The target is the PEP-CTERM sorting domain-containing protein from unclassified Synechococcus, and the sequence shown may be only one domain of it.

Target sequence: MSAPDALTSNLFNSILWSWNYVGIDSDTGRTIRASGQFLSDIDPDSQDFYAIQRIQGSRNRVRIDGLWPAGKAIPGNIDPITGEPYNGDNRIRQNDDDRERAQLTSAGFQFSLRDGTFANVFFAGFLEPPITLEFFSAPPYPIGPVAPNSEDPVIFRATPLFGF

The binder is a 67-residue minibinder.

Starting binder sequence: MKLSDLKSIKDLRDYKKEHEVIPVYFKNKKTGDIYKTKSLSYKAYRLNNSKDWVQISEKEFKKLLAQ

The two are predicted to dock like this:
Amino acid sequence: MSAPDALTSNLFNSILWSWNYVGIDSDTGRTIRASGQFLSDIDPDSQDFYAIQRIQGSRNRVRIDGLWPAGKAIPGNIDPITGEPYNGDNRIRQNDDDRERAQLTSAGFQFSLRDGTFANVFFAGFLEPPITLEFFSAPPYPIGPVAPNSEDPVIFRATPLFGF
Amino acid sequence: MKLSDLKSIKDLRDYKKEHEVIPVYFKNKKTGDIYKTKSLSYKAYRLNNSKDWVQISEKEFKKLLAQ
């Protein structure tokens, strides 16, 4: 038994990140503002991505409920051609100055909010110039042609707070 | 690619004006299914690259939706 070992393991086996993004909701003209913290693994993959394990924060003053599982799409995030879900992967990497590479994959990270809404934030490499997009999903969680969902450009940044 | 060029809300407004973030409407030529999204969305990107889907006007979309 060792409670100190478990606490020590948590403190040394995770990276804490500060993240934020801003955007403009093209339907309402209102600013999108979200911010919080990630807790990720310490061992990156071959492309320098760390697996996000926990998220805290808020979007437009609505508290984040939690990280939506990697490999499962948030409601409404469906390919309209194939019907296949668009799954987030919950990965983050450090932004290297002047490398001009995204901190998110094309699958991006995803989370639920306490009001029953969801967000998936991902790198849209298919655009020119490439930009990060937010897919925001709200009840009734559209499947079909008339969705209240939005997909808007955002400026996303995350910075490790611990480990420098 | 120049990700460093977008640092502020002003930059985002300029980006959205330059790239016309507007509603777009599609119809599947084989099934008659319809879909509404935005011009910069991944869904629009996918639909624009599909042979079975064509972009239609808002007027035609509303007509088809009413059926």
């Amino acid at each position: 038994m060792s409670a100190p070992d478990a606490l020590t393991s948590n403190l040394f086996n995770s990276i804490l990140w500060s993240w934020n993004y801003v955007g403009i909701d093209s339907d309402t003209g209102r600013t999108i503002r979200a911010s919080g913290q990630f807790l990720s693994d310490i061992d990156p993959d071959s492309q320098d991505f760390y697996a996000i394990q926990r998220i805290q924060g808020s979007r437009n003053r609505v508290r984040i409920d939690g990280l939506w599982p990697a490999g499962k799409a948030i409601p409404g995030n469906i390919d309209p051609i194939t019907g296949e879900p668009y799954n987030g992967d919950n990965r983050i990497r450090q932004n290297d100055d002047d490398r001009e590479r995204a901190q998110l994959t094309s699958a991006g990270f995803q989370f639920s909010l306490r009001d029953g809404t969801f967000a998936n934030v991902f790198f849209a490499g298919f655009l020119e110039p490439p930009i990060t997009l937010e897919f925001f999903s709200a009840p009734p969680y559209p499947i079909g042609p008339v969705a209240p969902n939005s997909e808007d450009p955002v400026i996303f940044r995350a910075t490790p707070l611990f480990g420098f | 690619m120049k990700l460093s060029d977008l640092k502020s809300i002003k930059d985002l407004r300029d980006y959205k004006k330059e790239h016309e973030v507007i509603p777009v409407y599609f119809k599947n030529k084989k099934t008659g299914d319809i879909y509404k999204t935005k011009s910069l969305s991944y869904k629009a990107y996918r639909l624009n690259n599909s042979k079975d889907w064509v972009q239609i006007s808002e007027k035609e979309f509303k007509k088809l939706l009413a059926q």

Everything below, structures and outcomes alike, comes out of a computer model; nothing has been tested at the bench.

## K7E/K16M/Y42R

What happens when two lysines and a tyrosine on the binder change character together? K7, in the loop before the first helix, lies lightly against the target's I155. K16, on the first helix, reaches I24 and S26, hydrogen-bonds to the backbone of I24 and forms a salt bridge with D152. Y42, on the second helix, rests on Y86 and F126, while its own backbone hydrogen-bonds to E151.

The variant comes out ahead in the prediction, so all three mutations are carried forward. R42 keeps the aromatic neighbors, adds F122, and gains a hydrogen bond from its side chain to the backbone of S106. M16 gives up its polar bonds but still covers I24 and S26 and adds P153. E7 stays near I155 and now also R157. A plausible reading is that arginine suits position 42 because its long side chain can lie on aromatic rings and still form hydrogen bonds. The three mutations came together, so none can claim the gain.

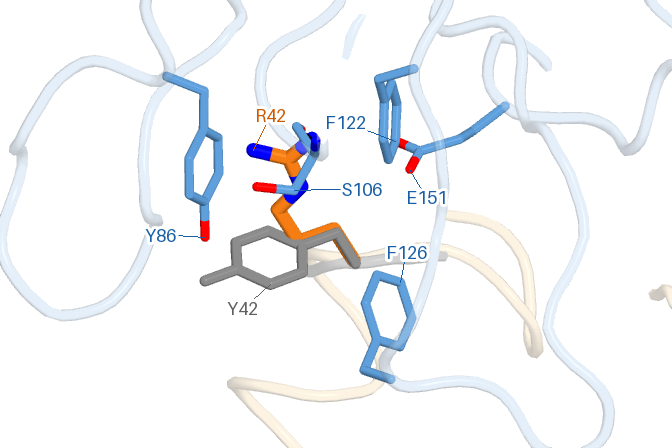
Y42R beside the target's Y86, S106, F122, F126 and E151, with the old side chain in gray, the new one in orange and the target in blue. Each close-up shows one of several predicted models, with close polar atoms joined by dashes; the text follows the consensus of the predictions, so the two can differ.

## L3P/R13T

Can the binder's start be stiffened with a proline while a long side chain on the first helix is trimmed? L3, in the opening loop, touches the target's E100, R101, A102 and F123. R13 lies along I24.

The variant comes out level with the incumbent in the prediction, and the incumbent stays. P3 still meets R101, A102 and F123, and T13 only grazes I24. Since threonine is much shorter than arginine, the likely inference is that R13's contact with I24 contributes little to the predicted binding.

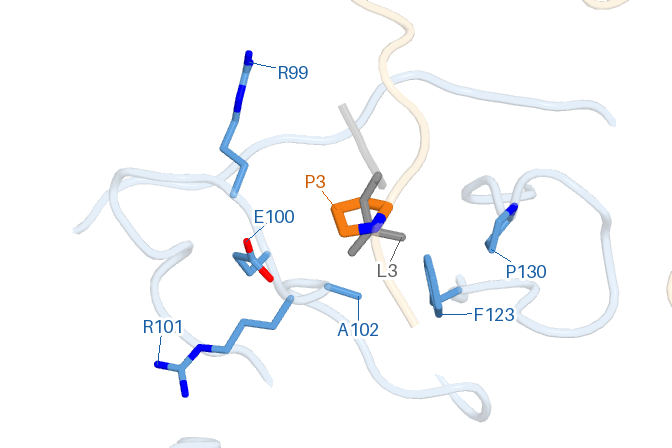
L3P near the target's R99, E100, R101, A102, F123 and P130.

## R42A/K43Y

What if the arginine at 42 shrinks to alanine while its neighbor becomes a large aromatic? R42 covers the target's Y86, F122 and F126 and hydrogen-bonds to the backbone of S106. K43, also on the second helix, touches P80, Y86 and F135, hydrogen-bonds to N77 and pairs with the acidic E151.

This variant comes out behind in the prediction, and the incumbent stays. A42 keeps F122 and F126 but loses Y86 and the bond to S106. Y43 is well occupied, touching I78, P80, Y86, F135 and E151 and hydrogen-bonding to N77 and the backbone of I78, but it has no charge to pair with E151. The probable cost is lost polar and charged bonding, though the pair can't be split into its two halves.

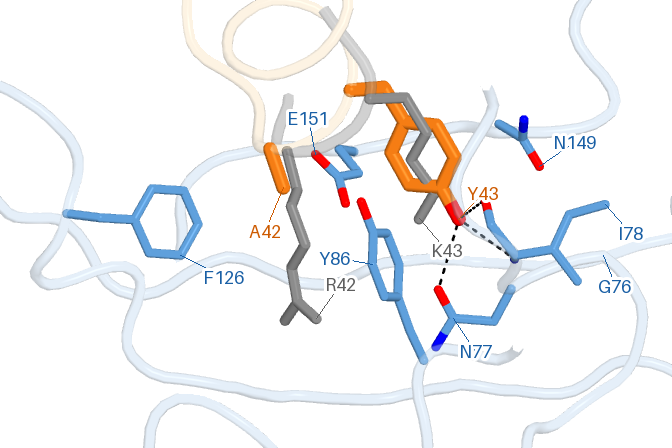
K43Y and R42A beside the target's G76, N77, I78, Y86, F126, N149 and E151.

## L3Y/S41T

Does a tyrosine at position 3 find something that leucine can't? L3 again sits by the target's E100, R101, A102 and F123. S41, in the loop leading into the second helix, touches E151, and threonine adds one methyl group there.

The variant comes out ahead in the prediction and becomes the incumbent, so Y3 and T41 are carried forward. Y3 settles against F123, I131, T132 and I155. Its side chain hydrogen-bonds to T132 and to the backbone of V154 and F156. Nearby, K2 forms a salt bridge with E100, and L6's backbone hydrogen-bonds to R157. T41 keeps the contact with E151. Tyrosine combines a broad ring with a polar hydroxyl, which probably suits this mixed surface.

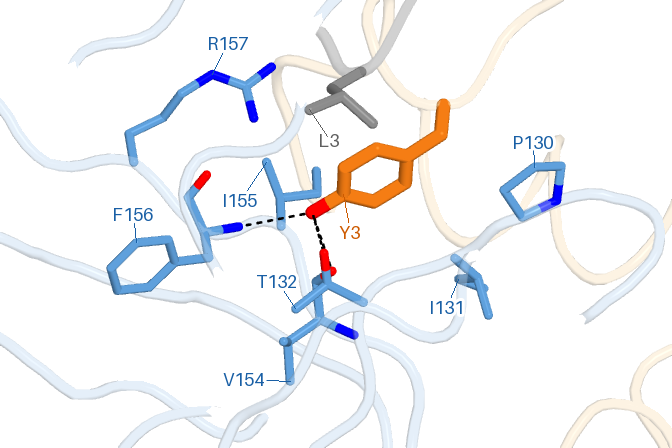
L3Y near the target's P130, I131, T132, V154, I155, F156 and R157, with the old binder laid onto the new pose.

## I34F/K38H

Can the second strand take a bulkier ring at 34 and a shorter, weaker base at 38? I34 touches the target's P145. K38 lies against S26 and N149, hydrogen-bonds to the backbone of E151 and makes a salt bridge with D152.

The variant comes out far behind in the prediction, and the incumbent stays. F34 retains only a light touch on V146. H38 keeps a hydrogen bond to D152 but loses the rest. Histidine is shorter than lysine and often uncharged, so it is probably a poor substitute beside acidic residues. F34 may share the blame.

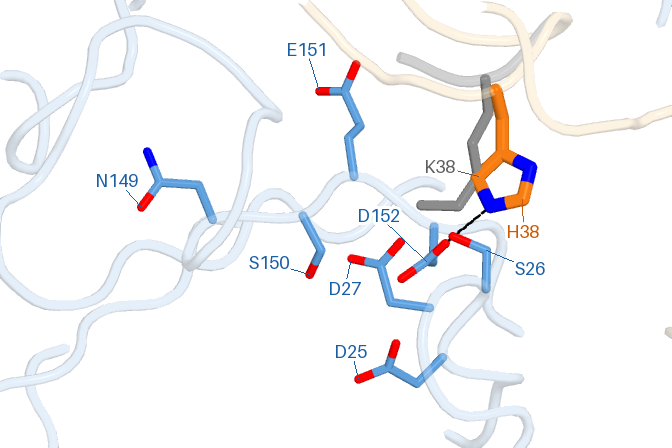
K38H among the target's D25, S26, D27, N149, S150, E151 and D152.

## Y3D/L12I/L40I

How much depends on Y3, and does the shape of two leucines matter? Y3 holds the contacts described above. L12, on the first helix, fits against the target's G23, I24, P153 and I155. L40, in a loop, meets L127, P129 and I131.

The variant comes out level in the prediction, and the incumbent stays. D3 has no lasting contact with the target, and both K2's salt bridge and L6's backbone bond disappear. I12 keeps every contact of L12 and adds V154; I40 holds L127 and picks up P153. Isoleucine is as greasy as leucine and similar in size, which may be why these positions accept it. The contacts don't explain why losing Y3 costs so little here, a warning against reading its bonds as indispensable.

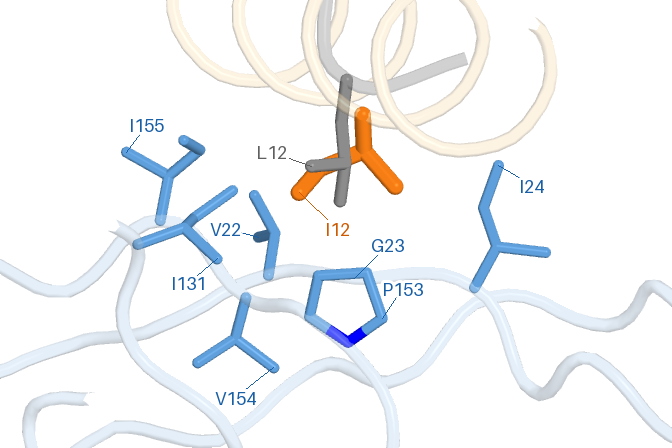
L12I among the target's V22, G23, I24, I131, P153, V154 and I155.

## K43S/S50D

What if position 43 becomes small, and a negative charge appears at 50? K43 touches the target's P80, F135 and E151. Its side chain hydrogen-bonds to the backbone of I78, and its backbone bonds to E151. S50, in the loop after the second helix, sits on I81.

The variant comes out ahead in the prediction, and S43 and D50 join the incumbent. S43 makes fewer contacts but hydrogen-bonds to E151. D50 still rests on I81, while R42 loses its salt bridge with E151. A count of contacts wouldn't foretell this gain, and the contacts don't settle which mutation brings it.

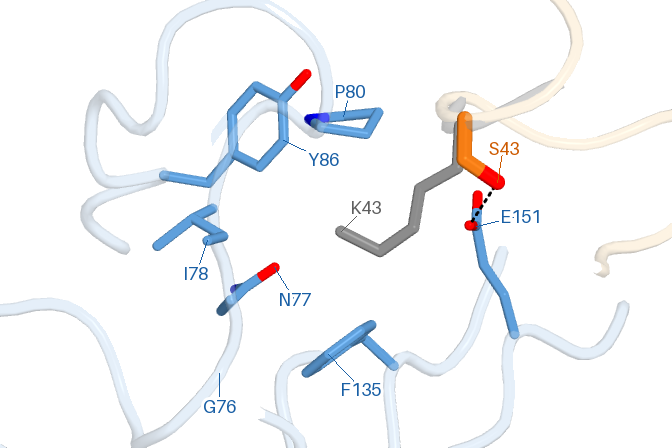
K43S beside the target's G76, N77, I78, P80, Y86, F135 and E151.

## S8T/R13K

Do two gentle swaps near the start of the first helix matter? S8 just reaches the target's I155, and R13 lies on I24. Threonine adds a methyl group at 8; lysine keeps the positive charge at 13.

In the prediction the variant is on par with the incumbent, which stays. T8 and K13 touch the same residues as before. With size and charge so nearly preserved, little change is the natural expectation.

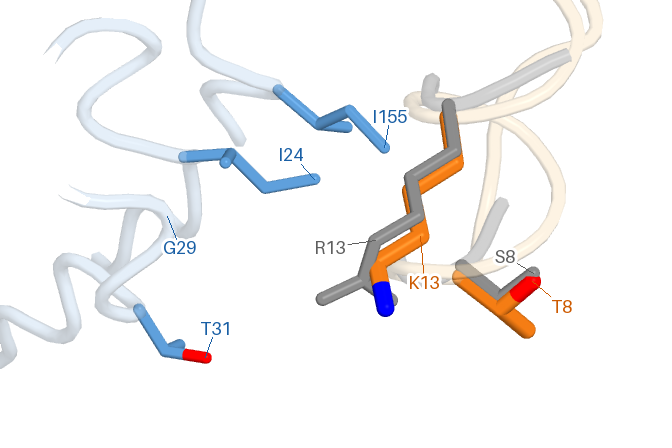
R13K and S8T near the target's I24, G29, T31 and I155.

## Y15L/H19M/L40H

Can the greasy and polar roles be reshuffled where the first helix meets the loop at 40? Y15 covers the target's P129 and I131 and hydrogen-bonds to the backbone of P130. H19 rests on P129, and L40 on L127, P129 and I131.

The variant comes out far behind in the prediction, and the incumbent stays. L15 retains only P129. M19 moves to L127 and I131, and H40 touches L127 and P153 while bonding to the backbone of E151. K38 loses its bonds to E151 and D152. One likely factor is that leucine has no hydroxyl to replace the bond Y15 made, but three mutations share this result.

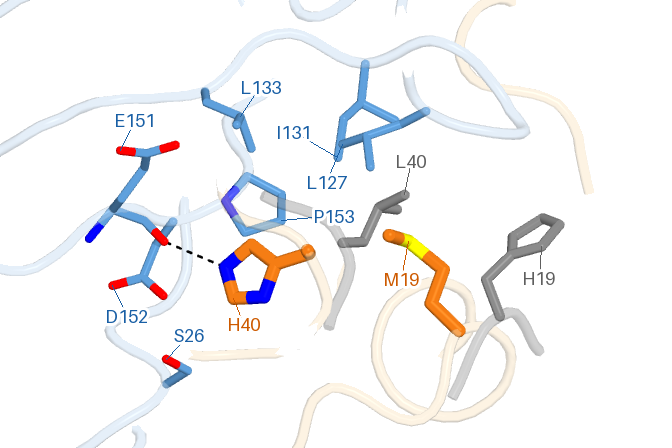
L40H and H19M near the target's S26, L127, I131, L133, E151, D152 and P153.

## L6Y/H19R

Is there room for a ring at position 6 and a longer base at 19? L6, in the opening loop, touches the target's I155, and its backbone bonds to R157. H19 rests on P129.

The prediction puts this variant far behind, and the incumbent stays. Y6 reaches P129, I131 and I155 but loses the bond to R157. R19 hydrogen-bonds to the backbone of E128. Meanwhile Y3 shifts toward R101 and A102, leaving T132 and I155. Tyrosine's extra bulk at 6 probably crowds Y3, though R19 can't be excluded as a cause.

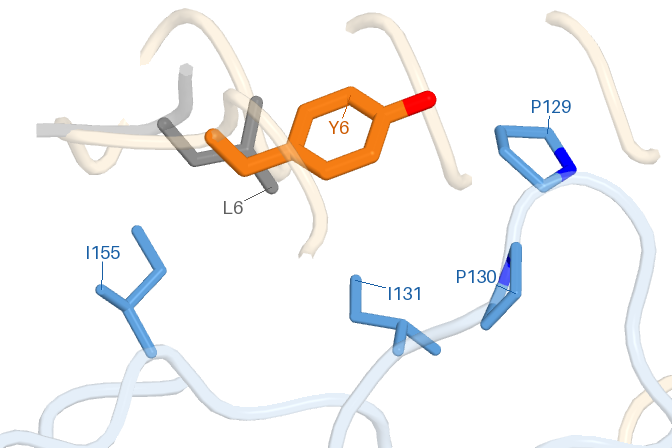
L6Y beside the target's P129, P130, I131 and I155.

## L40I/L65A

What happens when L40 changes shape and L65 is cut back? L40 covers the target's L127, P129 and I131. L65, on the third helix, touches V146.

The variant comes out behind in the prediction, and the incumbent stays. I40 keeps L127 and P129 but loses I131, while A65 no longer reaches the target. L40I was also part of the level Y3D variant, so the shortened side chain at 65 is the likelier weakness, though not a proven one.

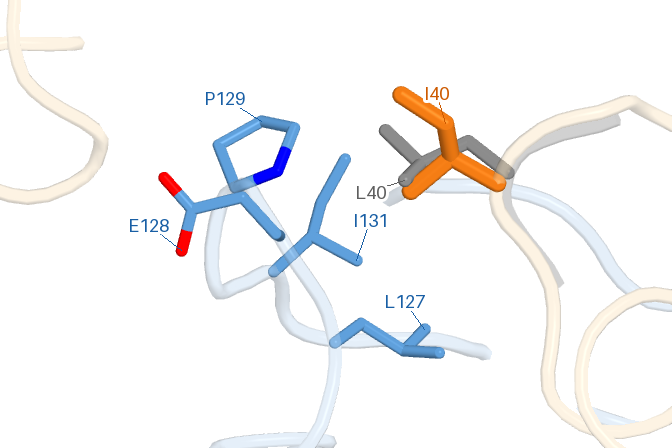
L40I among the target's L127, E128, P129 and I131.

## R46L/D50L

Would more grease help around the target's I81? R46, on the second helix, touches I81 and forms a salt bridge with D79. D50 also sits on I81.

The variant comes out far behind in the prediction, and the incumbent stays. L46 and L50 both still touch I81, and W53 joins them, but the salt bridge is gone. The inference is that contact with I81 doesn't make up for charge lost beside D79. Which leucine costs more is unresolved.

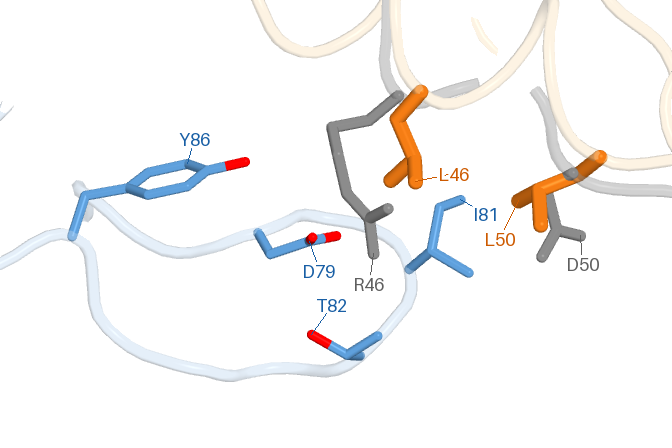
R46L and D50L near the target's D79, I81, T82 and Y86.

## S8T/H19N/E58K

How do three polar swaps fare, one of them away from the target? S8 grazes the target's I155, H19 rests on P129, and E58, on the third helix, has no lasting contact.

The variant comes out even with the incumbent in the prediction, and the incumbent stays. T8 and N19 keep their old neighbors, and K58 remains clear of the target. Asparagine is small and polar, and seems able to replace histidine against P129.

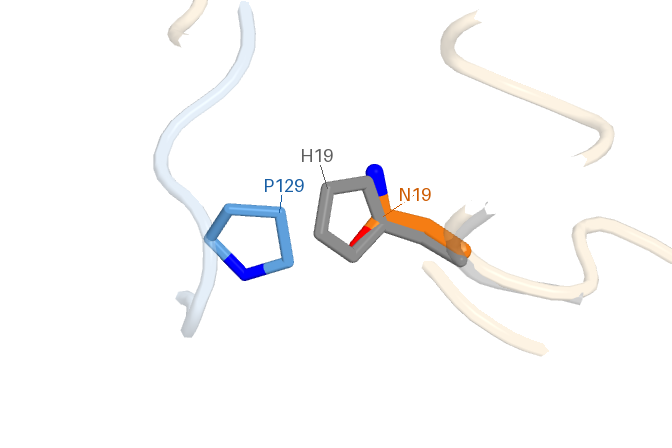
H19N beside the target's P129.

## Y35V/R46D/D50M

What if the charge at 46 is reversed while its surroundings turn greasier? Y35, on the second strand, touches the target's P80 and P145. R46 pairs with D79 and sits on I81, as does D50.

The variant comes out far behind in the prediction, and the incumbent stays. D46 hydrogen-bonds to Y86 and touches P80, but its negative charge now lies close to that of D79. V35 meets P145 and V146, and M50 covers P80 and I81. Repulsion between like charges is a reasonable explanation, with the other two mutations possibly adding to it.

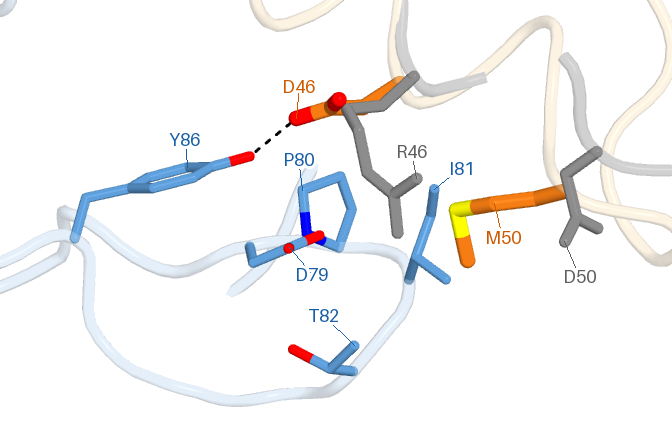
R46D and D50M among the target's D79, P80, I81, T82 and Y86.

## E7K/Y15K/I34L

Can positive charge replace both an acid and an aromatic? E7 forms a salt bridge with the target's R99. Y15 covers P129 and I131 and bonds to the backbone of P130. I34 lightly touches P145.

The variant comes out far behind in the prediction, and the incumbent stays. K7 and K15 have no lasting contact, L34 is unchanged, and Y3 loses its bonds to T132 and V154. A lysine at 7 would face the positive R99, and one at 15 lacks the ring that met P129 and I131. The two losses can't be weighed separately.

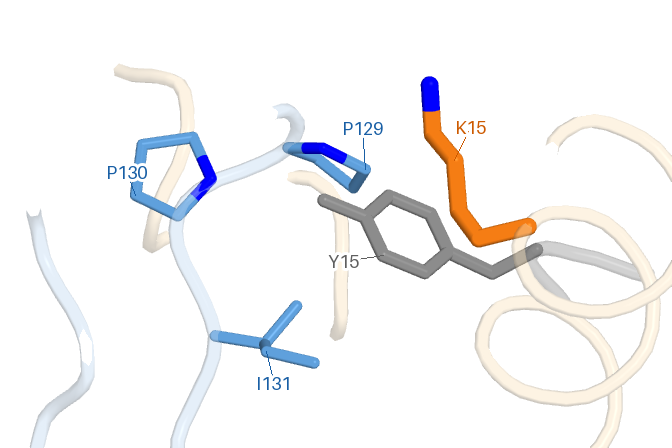
Y15K near the target's P129, P130 and I131.

## K2S/L12F

Is there space for a ring at 12, and does K2 matter? K2 forms a salt bridge with the target's E100. L12 fits against G23, I24, P153 and I155.

The prediction places the variant far behind, and the incumbent stays. F12 keeps all its neighbors and adds V154, but I9 loses G23 and I24, and Y3 loses its bond to T132. S2 makes no lasting contact. Phenylalanine's bulk probably disturbs the residues around it, while the lost charge at 2 may also count.

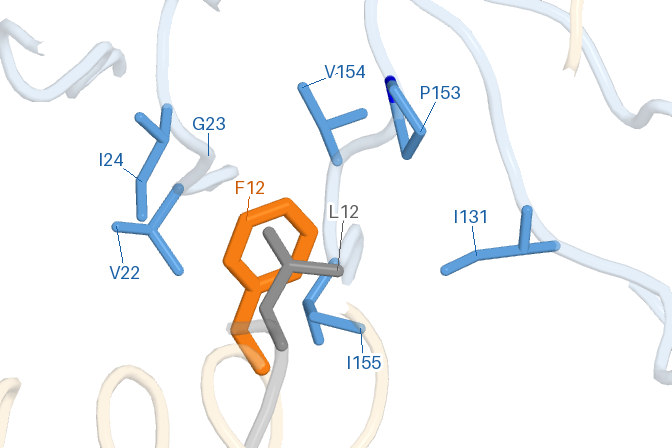
L12F among the target's V22, G23, I24, I131, P153, V154 and I155.

## L6M/M16Y/W53L

Do three reshaped greasy positions serve equally well? L6 touches the target's I155 and its backbone bonds to R157. M16 covers I24 and P153. W53, on the third strand, brushes P80 and I81.

The variant comes out behind in the prediction, and the incumbent stays. M6 keeps its bond and adds I131. Y16 holds I24 and P153 and hydrogen-bonds to the backbone of I24; L53 rests on I81. Y3 and Y15 each lose a backbone-directed bond, to V154 and P130. The direct contacts look sound, so they don't explain the result.

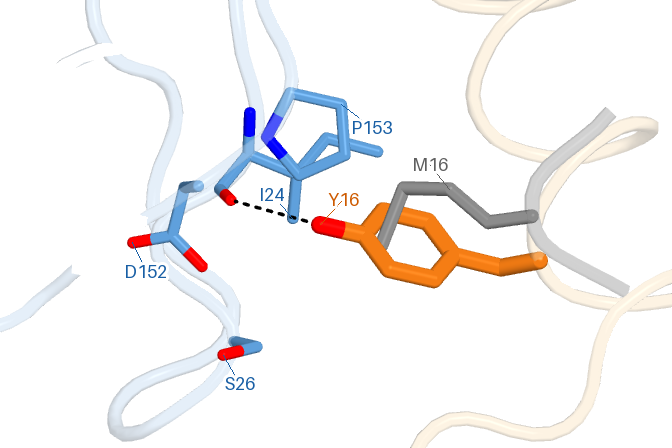
M16Y beside the target's I24, S26, D152 and P153.

## T41R/S43Y/D50W

Can three larger side chains fit around the second helix? T41 touches the target's E151, S43 hydrogen-bonds to it, and D50 sits on I81.

The variant comes out far behind in the prediction, and the incumbent stays. None of the three new residues keeps a lasting contact, and R42 loses F122. Bulk is the likely problem, since all three side chains grow considerably, but the mutations can't be told apart.

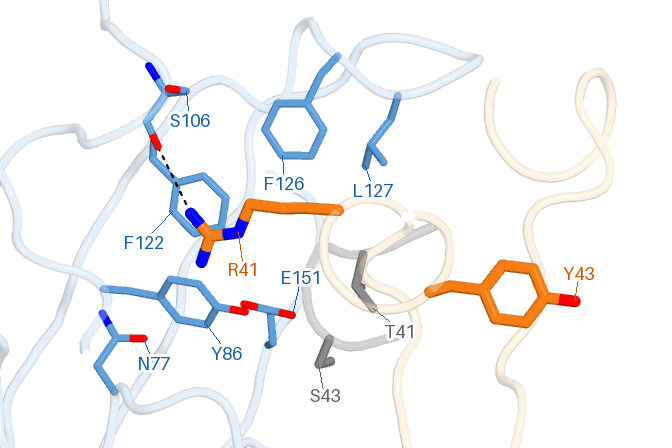
T41R and S43Y near the target's N77, Y86, S106, F122, F126, L127 and E151, with the old binder laid onto the new pose.

## I34L/Y45S

Does the edge of the interface need its tyrosine? I34 lightly touches the target's P145. Y45, on the second helix, lies on F126 and L127.

The variant comes out level in the prediction, and the incumbent stays. L34 sits more firmly on P145, while S45 only skims L127. Y45's ring therefore appears dispensable, unless a small gain at 34 hides its loss.

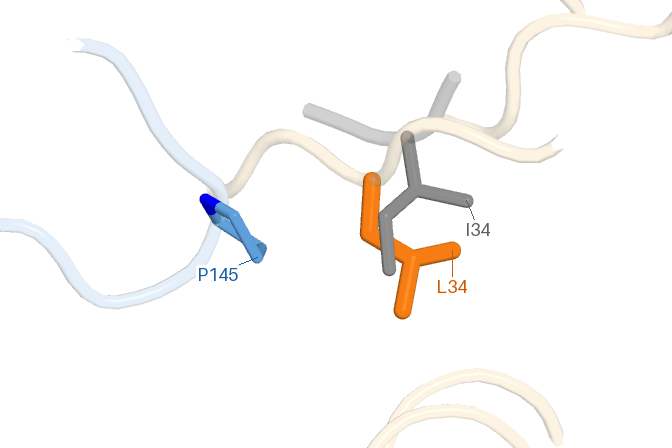
I34L beside the target's P145.

## The overall best

The overall best is the incumbent formed with K43S/S50D. Against the starting design it carries L3Y/K7E/K16M/S41T/Y42R/K43S/S50D, and it comes out far ahead in the prediction.

Final binder sequence: MKYSDLESIKDLRDYMKEHEVIPVYFKNKKTGDIYKTKSLTRSAYRLNNDKDWVQISEKEFKKLLAQ

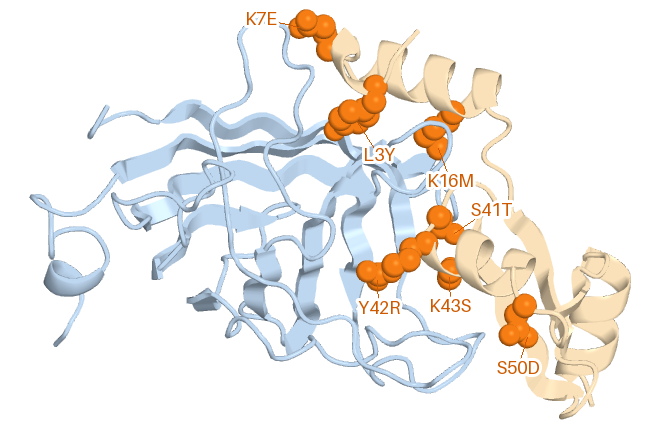
The whole final complex, with the target in pale blue, the binder in pale orange and the side chains that differ from the start as orange spheres.

## What this target wants from a binder

The predictions favor a greasy first helix with polar partners around it. Position 12 wants a compact aliphatic side chain against the target's G23, I24, P153 and I155: isoleucine is tolerated, while phenylalanine appears only in a far weaker variant. Position 15 favors tyrosine over P129 and I131, since both variants that replace it fall far behind, though always in company. Leucine looks safest at 6, and leucine or isoleucine at 40.

Charge should answer charge. Keep a base at 46 beside D79 and lysine at 38 near D27 and D152; an acid at 7 can pair with R99. Arginine at 42 suits the aromatic patch of Y86, F122 and F126. Near E151, small polar residues at 41 and 43 are favored, and tyrosine at 43 sits in two losing variants. Aspartate at 50 belongs to the best design, while leucine, methionine and tryptophan there all accompany large losses.

Tyrosine at 3 arrives with a gain, yet aspartate there came out level in a combined variant, so treat it as helpful rather than essential. Positions 8 and 13 look forgiving, and 19 accepts asparagine. Avoid adding bulk where the fit is already close, reversing charge beside D79, or trusting a longer list of contacts to mean a better binder. Most of these lessons rest on mutations made together, so each is best tested alone.